# Changing a minibinder against a TerB family protein

The target is a TerB family tellurite resistance protein from a Vulcanimicrobiota bacterium, possibly a single domain of it. Every structure and binding effect here is a prediction; none of these binders has been made or tested.

Target sequence: MNGLVQALFQMVWSDNIVSPEEVSALTVVLRKMGYSLPEVICLLDENLSEPPEEAPPLMLDHLFETREEQKQALEALMTICFSTGSIGPEQIGYIEGLVVRMGLTAEELEQLRQNAMKAGQSC

Starting design: QEYIDLDENFDEIFPLIEKMVKRHSKNKELAKIILQAIYKLLENGRKYVMSEEKFEEFRKFLEDLINN

Structure prediction before any mutation:
């Protein structure tokens, strides 16, 4: 399983509540990543039945070659966070760690935040 | 391209959804959340790849699963 996909499901489970908004955002994000509808259904079925086991830290620079790809991956994670309108401290800490590791500028972070909020609200 | 793949896979998803609902029979709220997300995804794409008749068939299928 892709490390980003695993992180997306961990994000959904971070407050131990699986919400309609999070699952809807997750389906959109997974489809944008190239998974077919049957694959999305299987992923949801397999990974939403119980909380995932803890995974190694997400290394976006190991998964993706370009800064643009890494930013798109971070945007996907943030889209899940903003889908409910309420972000928990574990989600905030996780995102902040990724932001620091990437060395994002304030302008880059604000653009990603705006994009993710818009995407999360339209789900 | 993406929407064409949805229509091509349509017959494949019915048995998957049915199996999922049976697996979560004691947690119907989770199954309902997943089904609503799939419904919303298909509704957003339906004008490109899915006929009105097929969409109504799918909607009715989901309603029956959620209520049973």
């Amino acid at each position: 399983m892709n490390g980003l996909v695993q992180a997306l499901f961990q994000m959904v489970w971070s407050d131990n509540i699986v919400s309609p908004e999070e699952v809807s955002a997750l389906t959109v994000v997974l489809r944008k990543m190239g998974y077919s509808l049957p694959e999305v259904i299987c992923l949801l079925d397999e990974n939403l039945s119980e909380p995932p086991e803890e995974a190694p830290p997400l290394m976006l620079d190991h998964l993706f070659e370009t800064r643009e790809e890494q930013k798109q991956a971070l945007e996907a994670l943030m889209t899940i966070c903003f889908s409910t309108g309420s972000i928990g401290p574990e989600q905030i800490g996780y995102i902040e760690g990724l932001v620091v590791r990437m060395g994002l500028t304030a302008e880059e972070l604000e653009q990603l935040r705006q994009n993710a909020m818009k995407a999360g609200q339209s789900c | 391209q993406e929407y064409i793949d949805l229509d091509e896979n349509f017959d494949e998803i019915f048995p998957l959804i049915e199996k999922m609902v049976k697996r979560h029979s004691k947690n119907k709220e989770l199954a309902k959340i997943i089904l609503q997300a799939i419904y919303k995804l298909l509704e957003n794409g339906r004008k490109y790849v899915m006929s009105e008749e097929k969409f109504e068939e799918f909607r009715k299928f989901l309603e029956d699963l959620i209520n049973n």

The 68-residue binder lays two helices against a largely helical surface. Helix 1 follows target Leu37, Pro38, Ile41, Cys42 and Asp45. Helix 2 covers target Pro20, Val23, Ser24, Leu44 and Leu48 and reaches target Arg31.

Each mutant is made from, and compared with, the best design so far. Residues belong to the binder unless labelled as the target's.

## 1. I13M/L16I/I33P/L41H

In helix 1, Ile13 touches target Leu37, Pro38 and Ile41, and Leu16 touches target Pro38 and Cys42. In helix 2, Ile33 meets target Pro20 and Val23, and Leu41 meets target Arg31. Predicted binding is sharply reduced, and no reliable pose emerges. Proline may disrupt helix 2, though any of the changes could contribute.

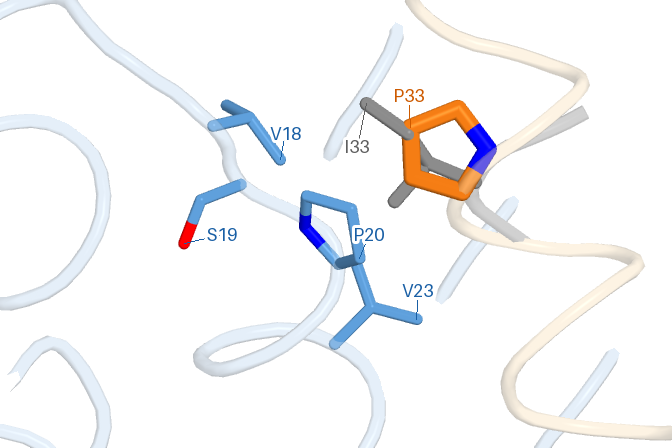
I33P near target Val18, Ser19, Pro20 and Val23, with the old side chain gray, the new one orange and target residues blue. These views use one predicted model apiece and draw its polar contacts as dashes; the discussion ignores those that don't recur across predictions.

## 2. E2P

Glu2, in the opening loop, hydrogen-bonds through its backbone to target Arg31. Predicted binding is essentially unchanged, and the starting design stays. Pro2 makes no lasting contact, and Lys40 loses its hydrogen bond to the backbone of target Cys123, so both bonds seem dispensable here.

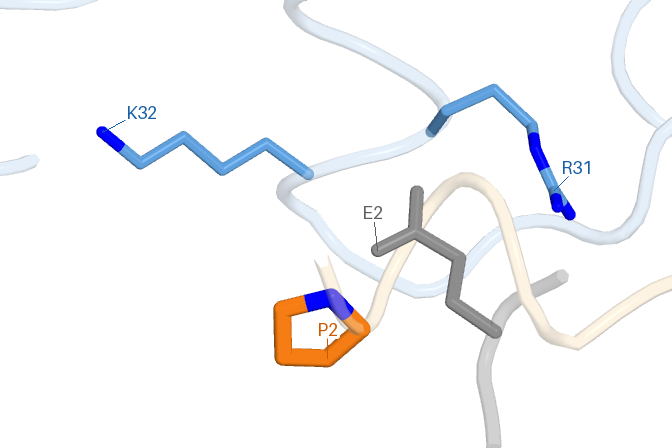
E2P with target Arg31 and Lys32.

## 3. M20F

Met20 in helix 1 rests against target Asp45. The mutant underperforms in silico. Phe20 touches the same residue, so the contacts offer no explanation; a rigid ring may fit less well than an aliphatic chain.

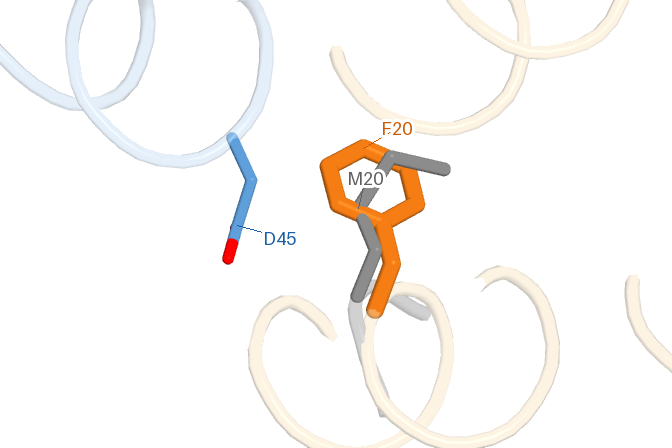
M20F beside target Asp45.

## 4. E2D/I13G/L30A/I34L

Glu2 bonds to target Arg31, and Ile13 covers target Leu37, Pro38 and Ile41. In helix 2, Leu30 and Ile34 share target Leu48, with Ile34 also touching target Leu44. Predicted affinity decreases steeply, and the binder's placement becomes uncertain. Glycine and alanine remove nonpolar surface, and glycine may also loosen helix 1.

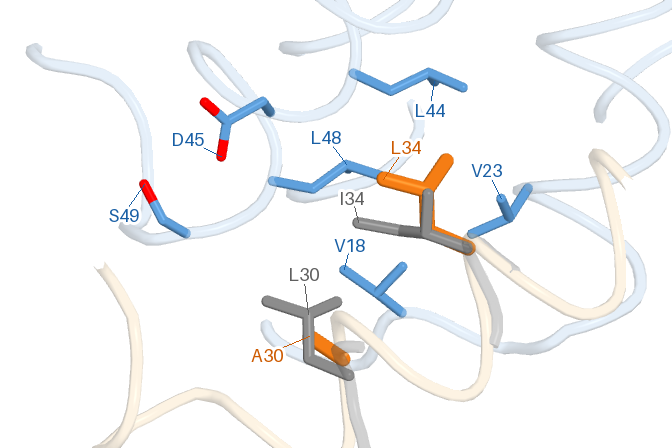
I34L and L30A with target Val18, Val23, Leu44, Asp45, Leu48 and Ser49.

## 5. M20L/I34M

Met20 lies on target Asp45, and Ile34 on target Leu44 and Leu48. The modelled interaction gets stronger, making this the best design so far.

Both new side chains keep the old partners. His24 trades a hydrogen bond to target Ser49 for one to the backbone of target Asp45, Ile38 reaches target Leu44, and Ile13 leaves target Pro38. The helices may settle into a better fit, but this mutant cannot say which change is responsible.

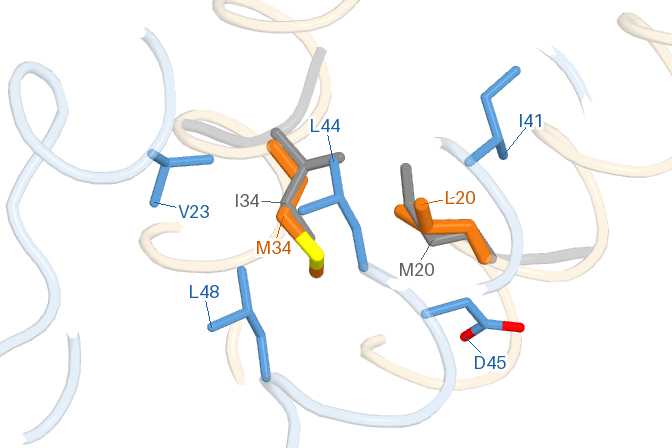
I34M and M20L with target Val23, Ile41, Leu44, Asp45 and Leu48.

## 6. D5L/L6I/L20M/I33V

Asp5 in the loop and Leu6 in helix 1 have no stable partners. Leu20 touches target Asp45, and Ile33 touches target Pro20 and Val23. Together the changes are expected to hurt. These residues' contacts persist, leaving the cause unclear; valine's shorter reach and the return to Met20 are both candidates.

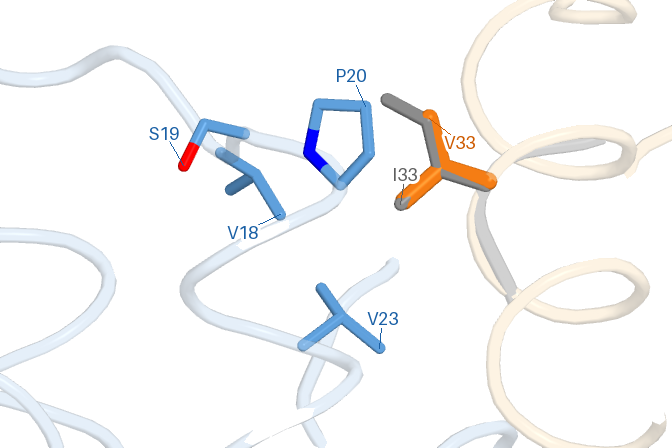
I33V near target Val18, Ser19, Pro20 and Val23.

## 7. E2P/N9Q/I13A/G45E

In the current best design, Glu2, Asn9 (helix 1) and Gly45 (helix 2) make no lasting contact, while Ile13 touches target Leu37 and Ile41. Predicted affinity increases, and all four changes are carried forward.

Gln9 lies along target Ser36, Leu37 and Pro38 and hydrogen-bonds to the backbone of target Leu37. Ala13 keeps only target Leu37, which Phe10 now also reaches. Glu45 forms a salt bridge with target Arg31. The new polar pairings plausibly help, and alanine may let helix 1 sit closer, although no change is isolated.

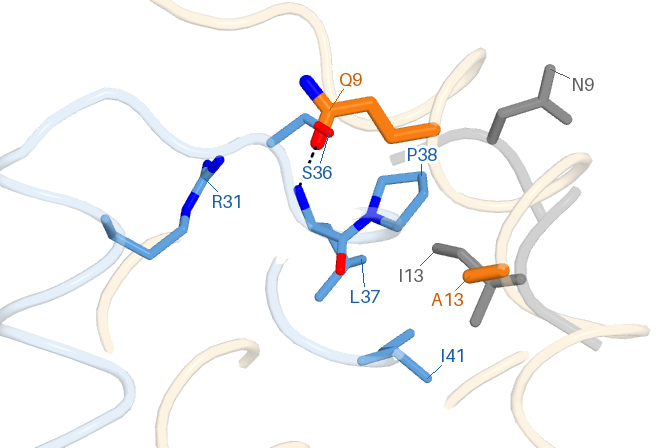
N9Q and I13A with target Arg31, Ser36, Leu37, Pro38 and Ile41.

## 8. I4E/A13T/K19Y/I33M

Ile4 in the loop grazes target Arg31, and Lys19 in helix 1 grazes target Asp45. Ala13 sits on target Leu37, and Ile33 on target Pro20 and Val23. The modelled interaction gets much weaker.

Glu4 finds no partner, and Tyr19 stays marginal. Thr13 adds target Ile41, but Phe10 loses target Leu37. Met33 leaves target Val23 for target Val18 and Ser19, keeping target Pro20. The longer side chains at 13 and 33 may disturb the fit.

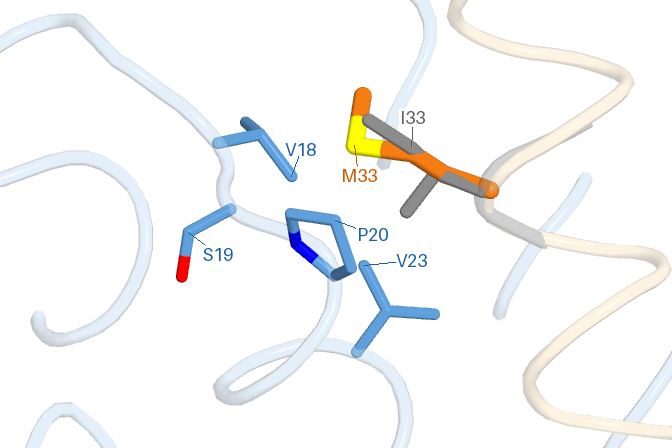
I33M with target Val18, Ser19, Pro20 and Val23.

## 9. L30V/K40E

Leu30 now spans target Val18 and Leu48. Lys40 in helix 2 touches target Cys123 and hydrogen-bonds to its backbone. Predicted binding is reduced. Val30 keeps only target Leu48, Glu40 bonds to target Ser24 instead, and Ala37 loses target Ser24. Shorter reach or reversed charge could each be the cause.

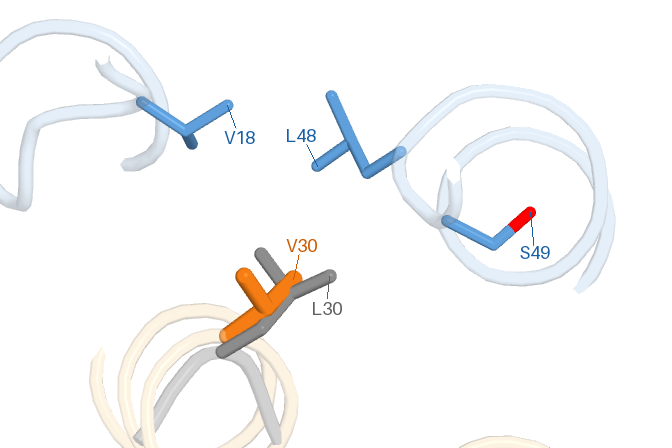
L30V with target Val18, Leu48 and Ser49.

## 10. M34I

Met34 lies against target Leu44 and Leu48. Restoring isoleucine leaves predicted affinity about level, so Met34 stays. Ile34 covers the same leucines, and either nonpolar side chain appears adequate. This hints that M20L mattered more in mutant 5, though the background now differs.

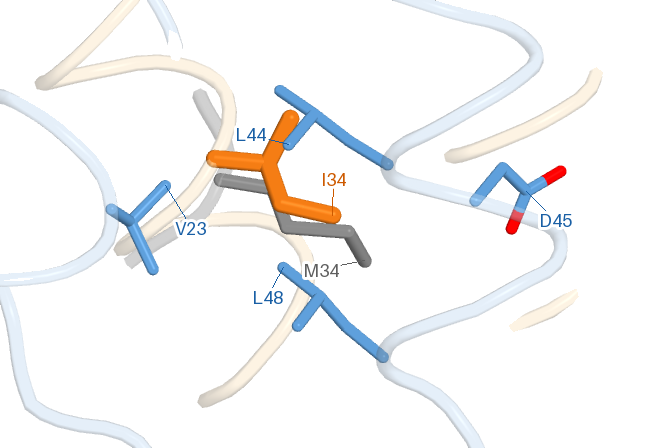
M34I with target Val23, Leu44, Asp45 and Leu48.

## 11. A13M/R23A/I33G/E45L

Ala13 touches target Leu37, and Ile33 touches target Pro20 and Val23. Arg23 in helix 1 forms a salt bridge with target Asp45, as Glu45 does with target Arg31. The mutant underperforms badly in silico and has no dependable pose. Removing the salt-bridging groups and the side chain at 33 probably costs too much at once.

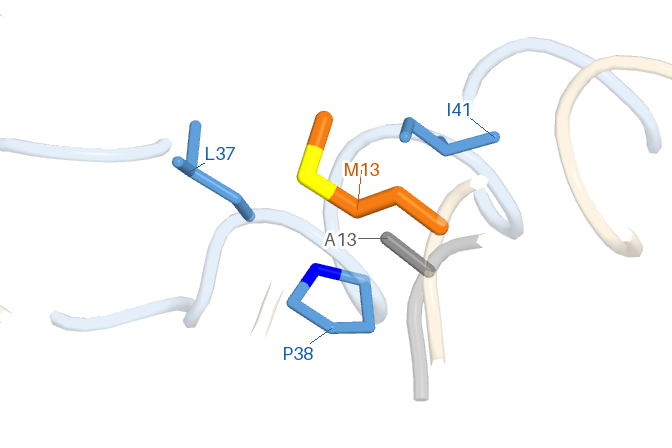
A13M near target Leu37, Pro38 and Ile41.

## 12. I17N

Ile17 in helix 1 presses against target Ile41. Predicted affinity decreases. Asn17 only brushes that residue, and Phe10 loses target Leu37, although Pro2 gains a backbone hydrogen bond to target Arg31. A polar amide is probably a poor partner for the target's isoleucine.

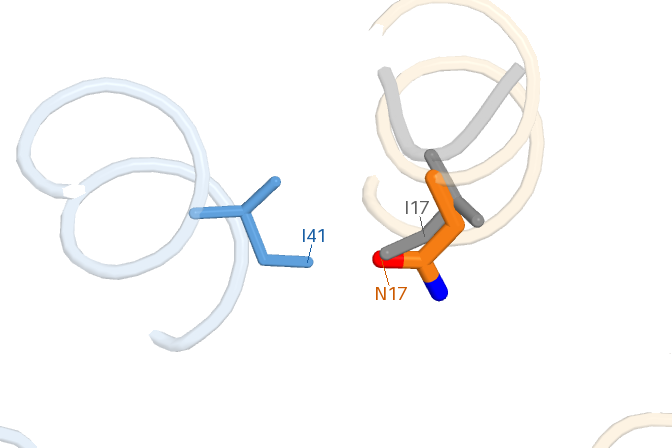
I17N beside target Ile41.

## 13. L41K

Leu41 lies against target Thr27 and Arg31. This single change is expected to hurt severely, and no trustworthy pose remains. Lysine likely gives up leucine's compact packing while bringing a positive charge close to the target's arginine.

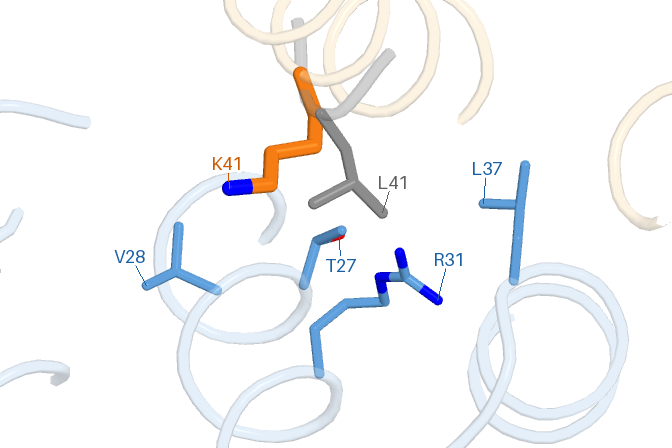
L41K with target Thr27, Val28, Arg31 and Leu37.

## 14. I4T/E12D/L16Q/E45P

Ile4 skims target Arg31, with which Glu45 forms its salt bridge. Glu12 in helix 1 touches target Pro38, and Leu16 touches target Pro38 and Cys42. Predicted binding is greatly reduced.

Thr4 and Pro45 have no stable partners, while Asp12 keeps target Pro38. Gln16 touches target Pro38 and Ile41 but leaves target Cys42. The lost bridge, a proline in helix 2 and a polar group on a nonpolar patch may all contribute.

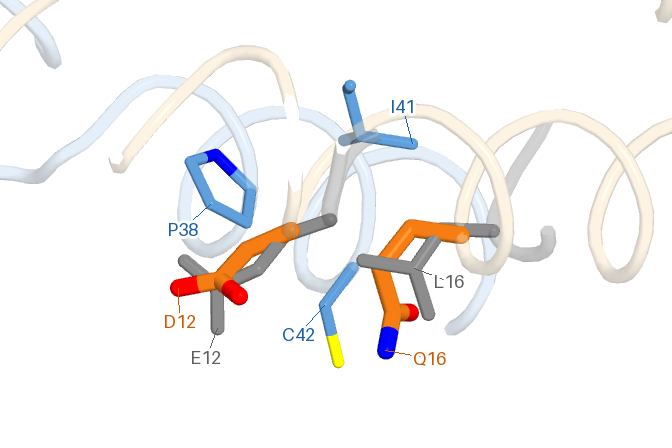
L16Q and E12D with target Pro38, Ile41 and Cys42.

## 15. A37M

Ala37 in helix 2 sits against target Val23 and Ser24. The modelled interaction becomes far weaker. Met37 keeps both and adds target Pro20, but Ile38 loses target Leu44. The extra bulk probably props the helix away from the surface, so an added contact need not mean a better fit.

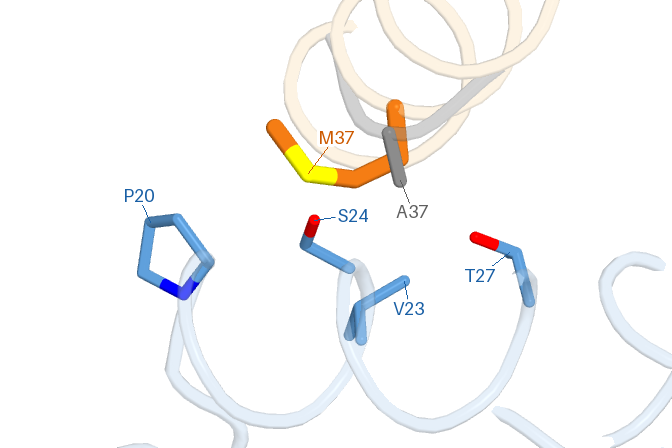
A37M with target Pro20, Val23, Ser24 and Thr27.

## 16. L30E/A37V

Leu30 touches target Val18 and Leu48, and Ala37 touches target Val23 and Ser24. Predicted affinity decreases drastically, with no convincing placement. Glutamate would put a charge on a nonpolar patch, and branched valine may crowd position 37; either could suffice.

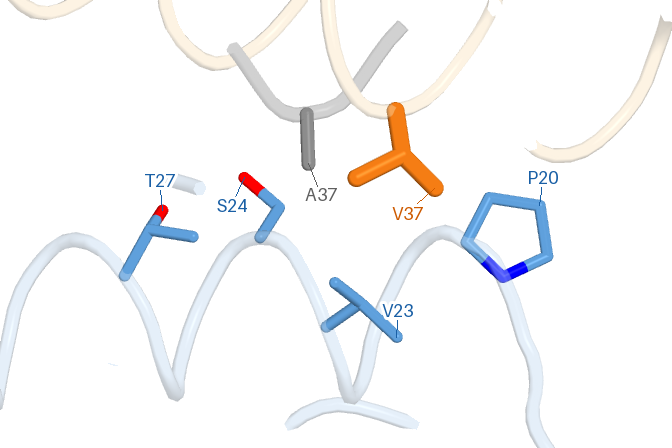
A37V with target Pro20, Val23, Ser24 and Thr27.

## 17. L16I/I17V/R23A/A37D

Leu16 covers target Pro38 and Cys42, Ile17 meets target Ile41, Arg23 pairs with target Asp45, and Ala37 faces target Val23 and Ser24. The mutant underperforms by a wide margin in silico, and its pose is unresolved. Aspartate may be too large and too charged for position 37, but the missing salt bridge and altered helix 1 packing could also matter.

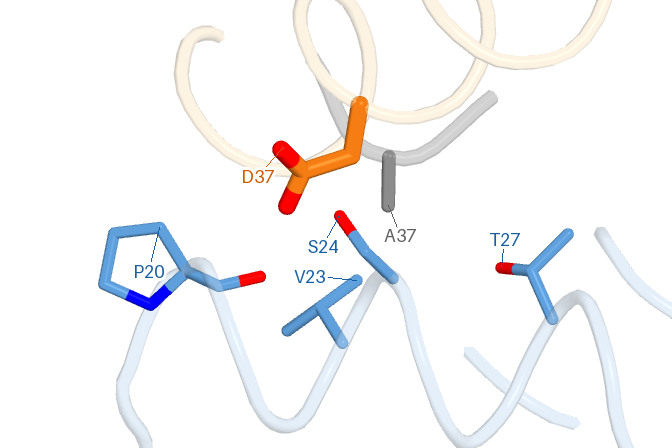
A37D with target Pro20, Val23, Ser24 and Thr27.

## 18. Q1S

Gln1, at the tip of the opening loop, has no lasting contact with the target. Predicted binding is improved, and the change is kept. Ser1 has no stable partner either, but Pro2 gains a backbone hydrogen bond to target Arg31. Serine may help the loop settle, though that bond also appears in mutant 12 and is an incomplete explanation.

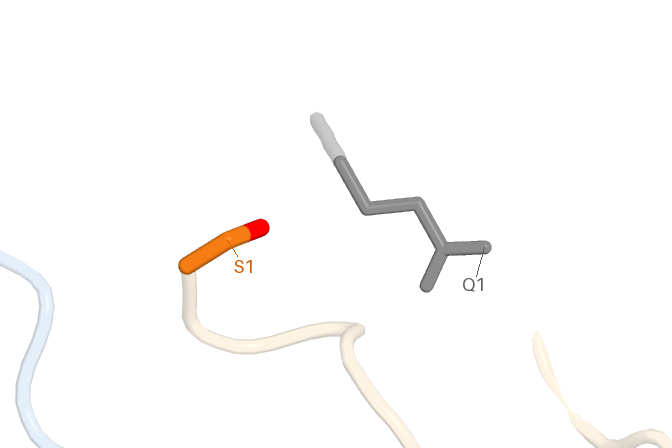
Q1S, with the old binder laid onto the new pose and no target residue near enough to be drawn.

## The final design

Mutant 18 is the overall best, carrying Q1S/E2P/N9Q/I13A/M20L/I34M/G45E. It far outperforms the starting design in silico, and its interface is modelled with confidence.

Final design: SPYIDLDEQFDEAFPLIEKLVKRHSKNKELAKIMLQAIYKLLENERKYVMSEEKFEEFRKFLEDLINN

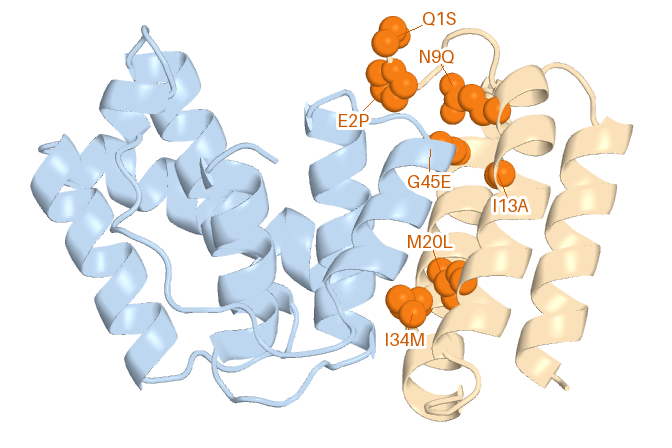
The whole final complex, with the target pale blue, the binder pale orange and side chains that differ from the start as orange spheres.

## What this target wants

The predictions favor nonpolar side chains of the right size along both helices. Single changes give the clearest evidence: Ile17 against target Ile41, small Ala37 against target Val23 and Ser24, and Leu41 against target Thr27, Val28 and Arg31. Position 20 suits an aliphatic side chain, probably leucine, while position 34 accepts methionine or isoleucine over target Leu44 and Leu48. Support for Ala13, Leu16, Leu30 and Ile33 is less direct, coming from combined changes.

Around this packing, the favored design places complementary polar groups. Arg23 and His24 engage target Asp45, Glu45 pairs with target Arg31, Gln9 hydrogen-bonds to target Arg31 and the backbone of target Leu37, and Lys40 reaches target Cys123. Serine is preferred to glutamine at position 1, for uncertain reasons.

The predictions argue against bulk at 37, lysine at 41, asparagine at 17 and phenylalanine at 20. More tentatively, they disfavor introducing proline or glycine into the helices, placing charge on nonpolar patches and removing the salt bridges.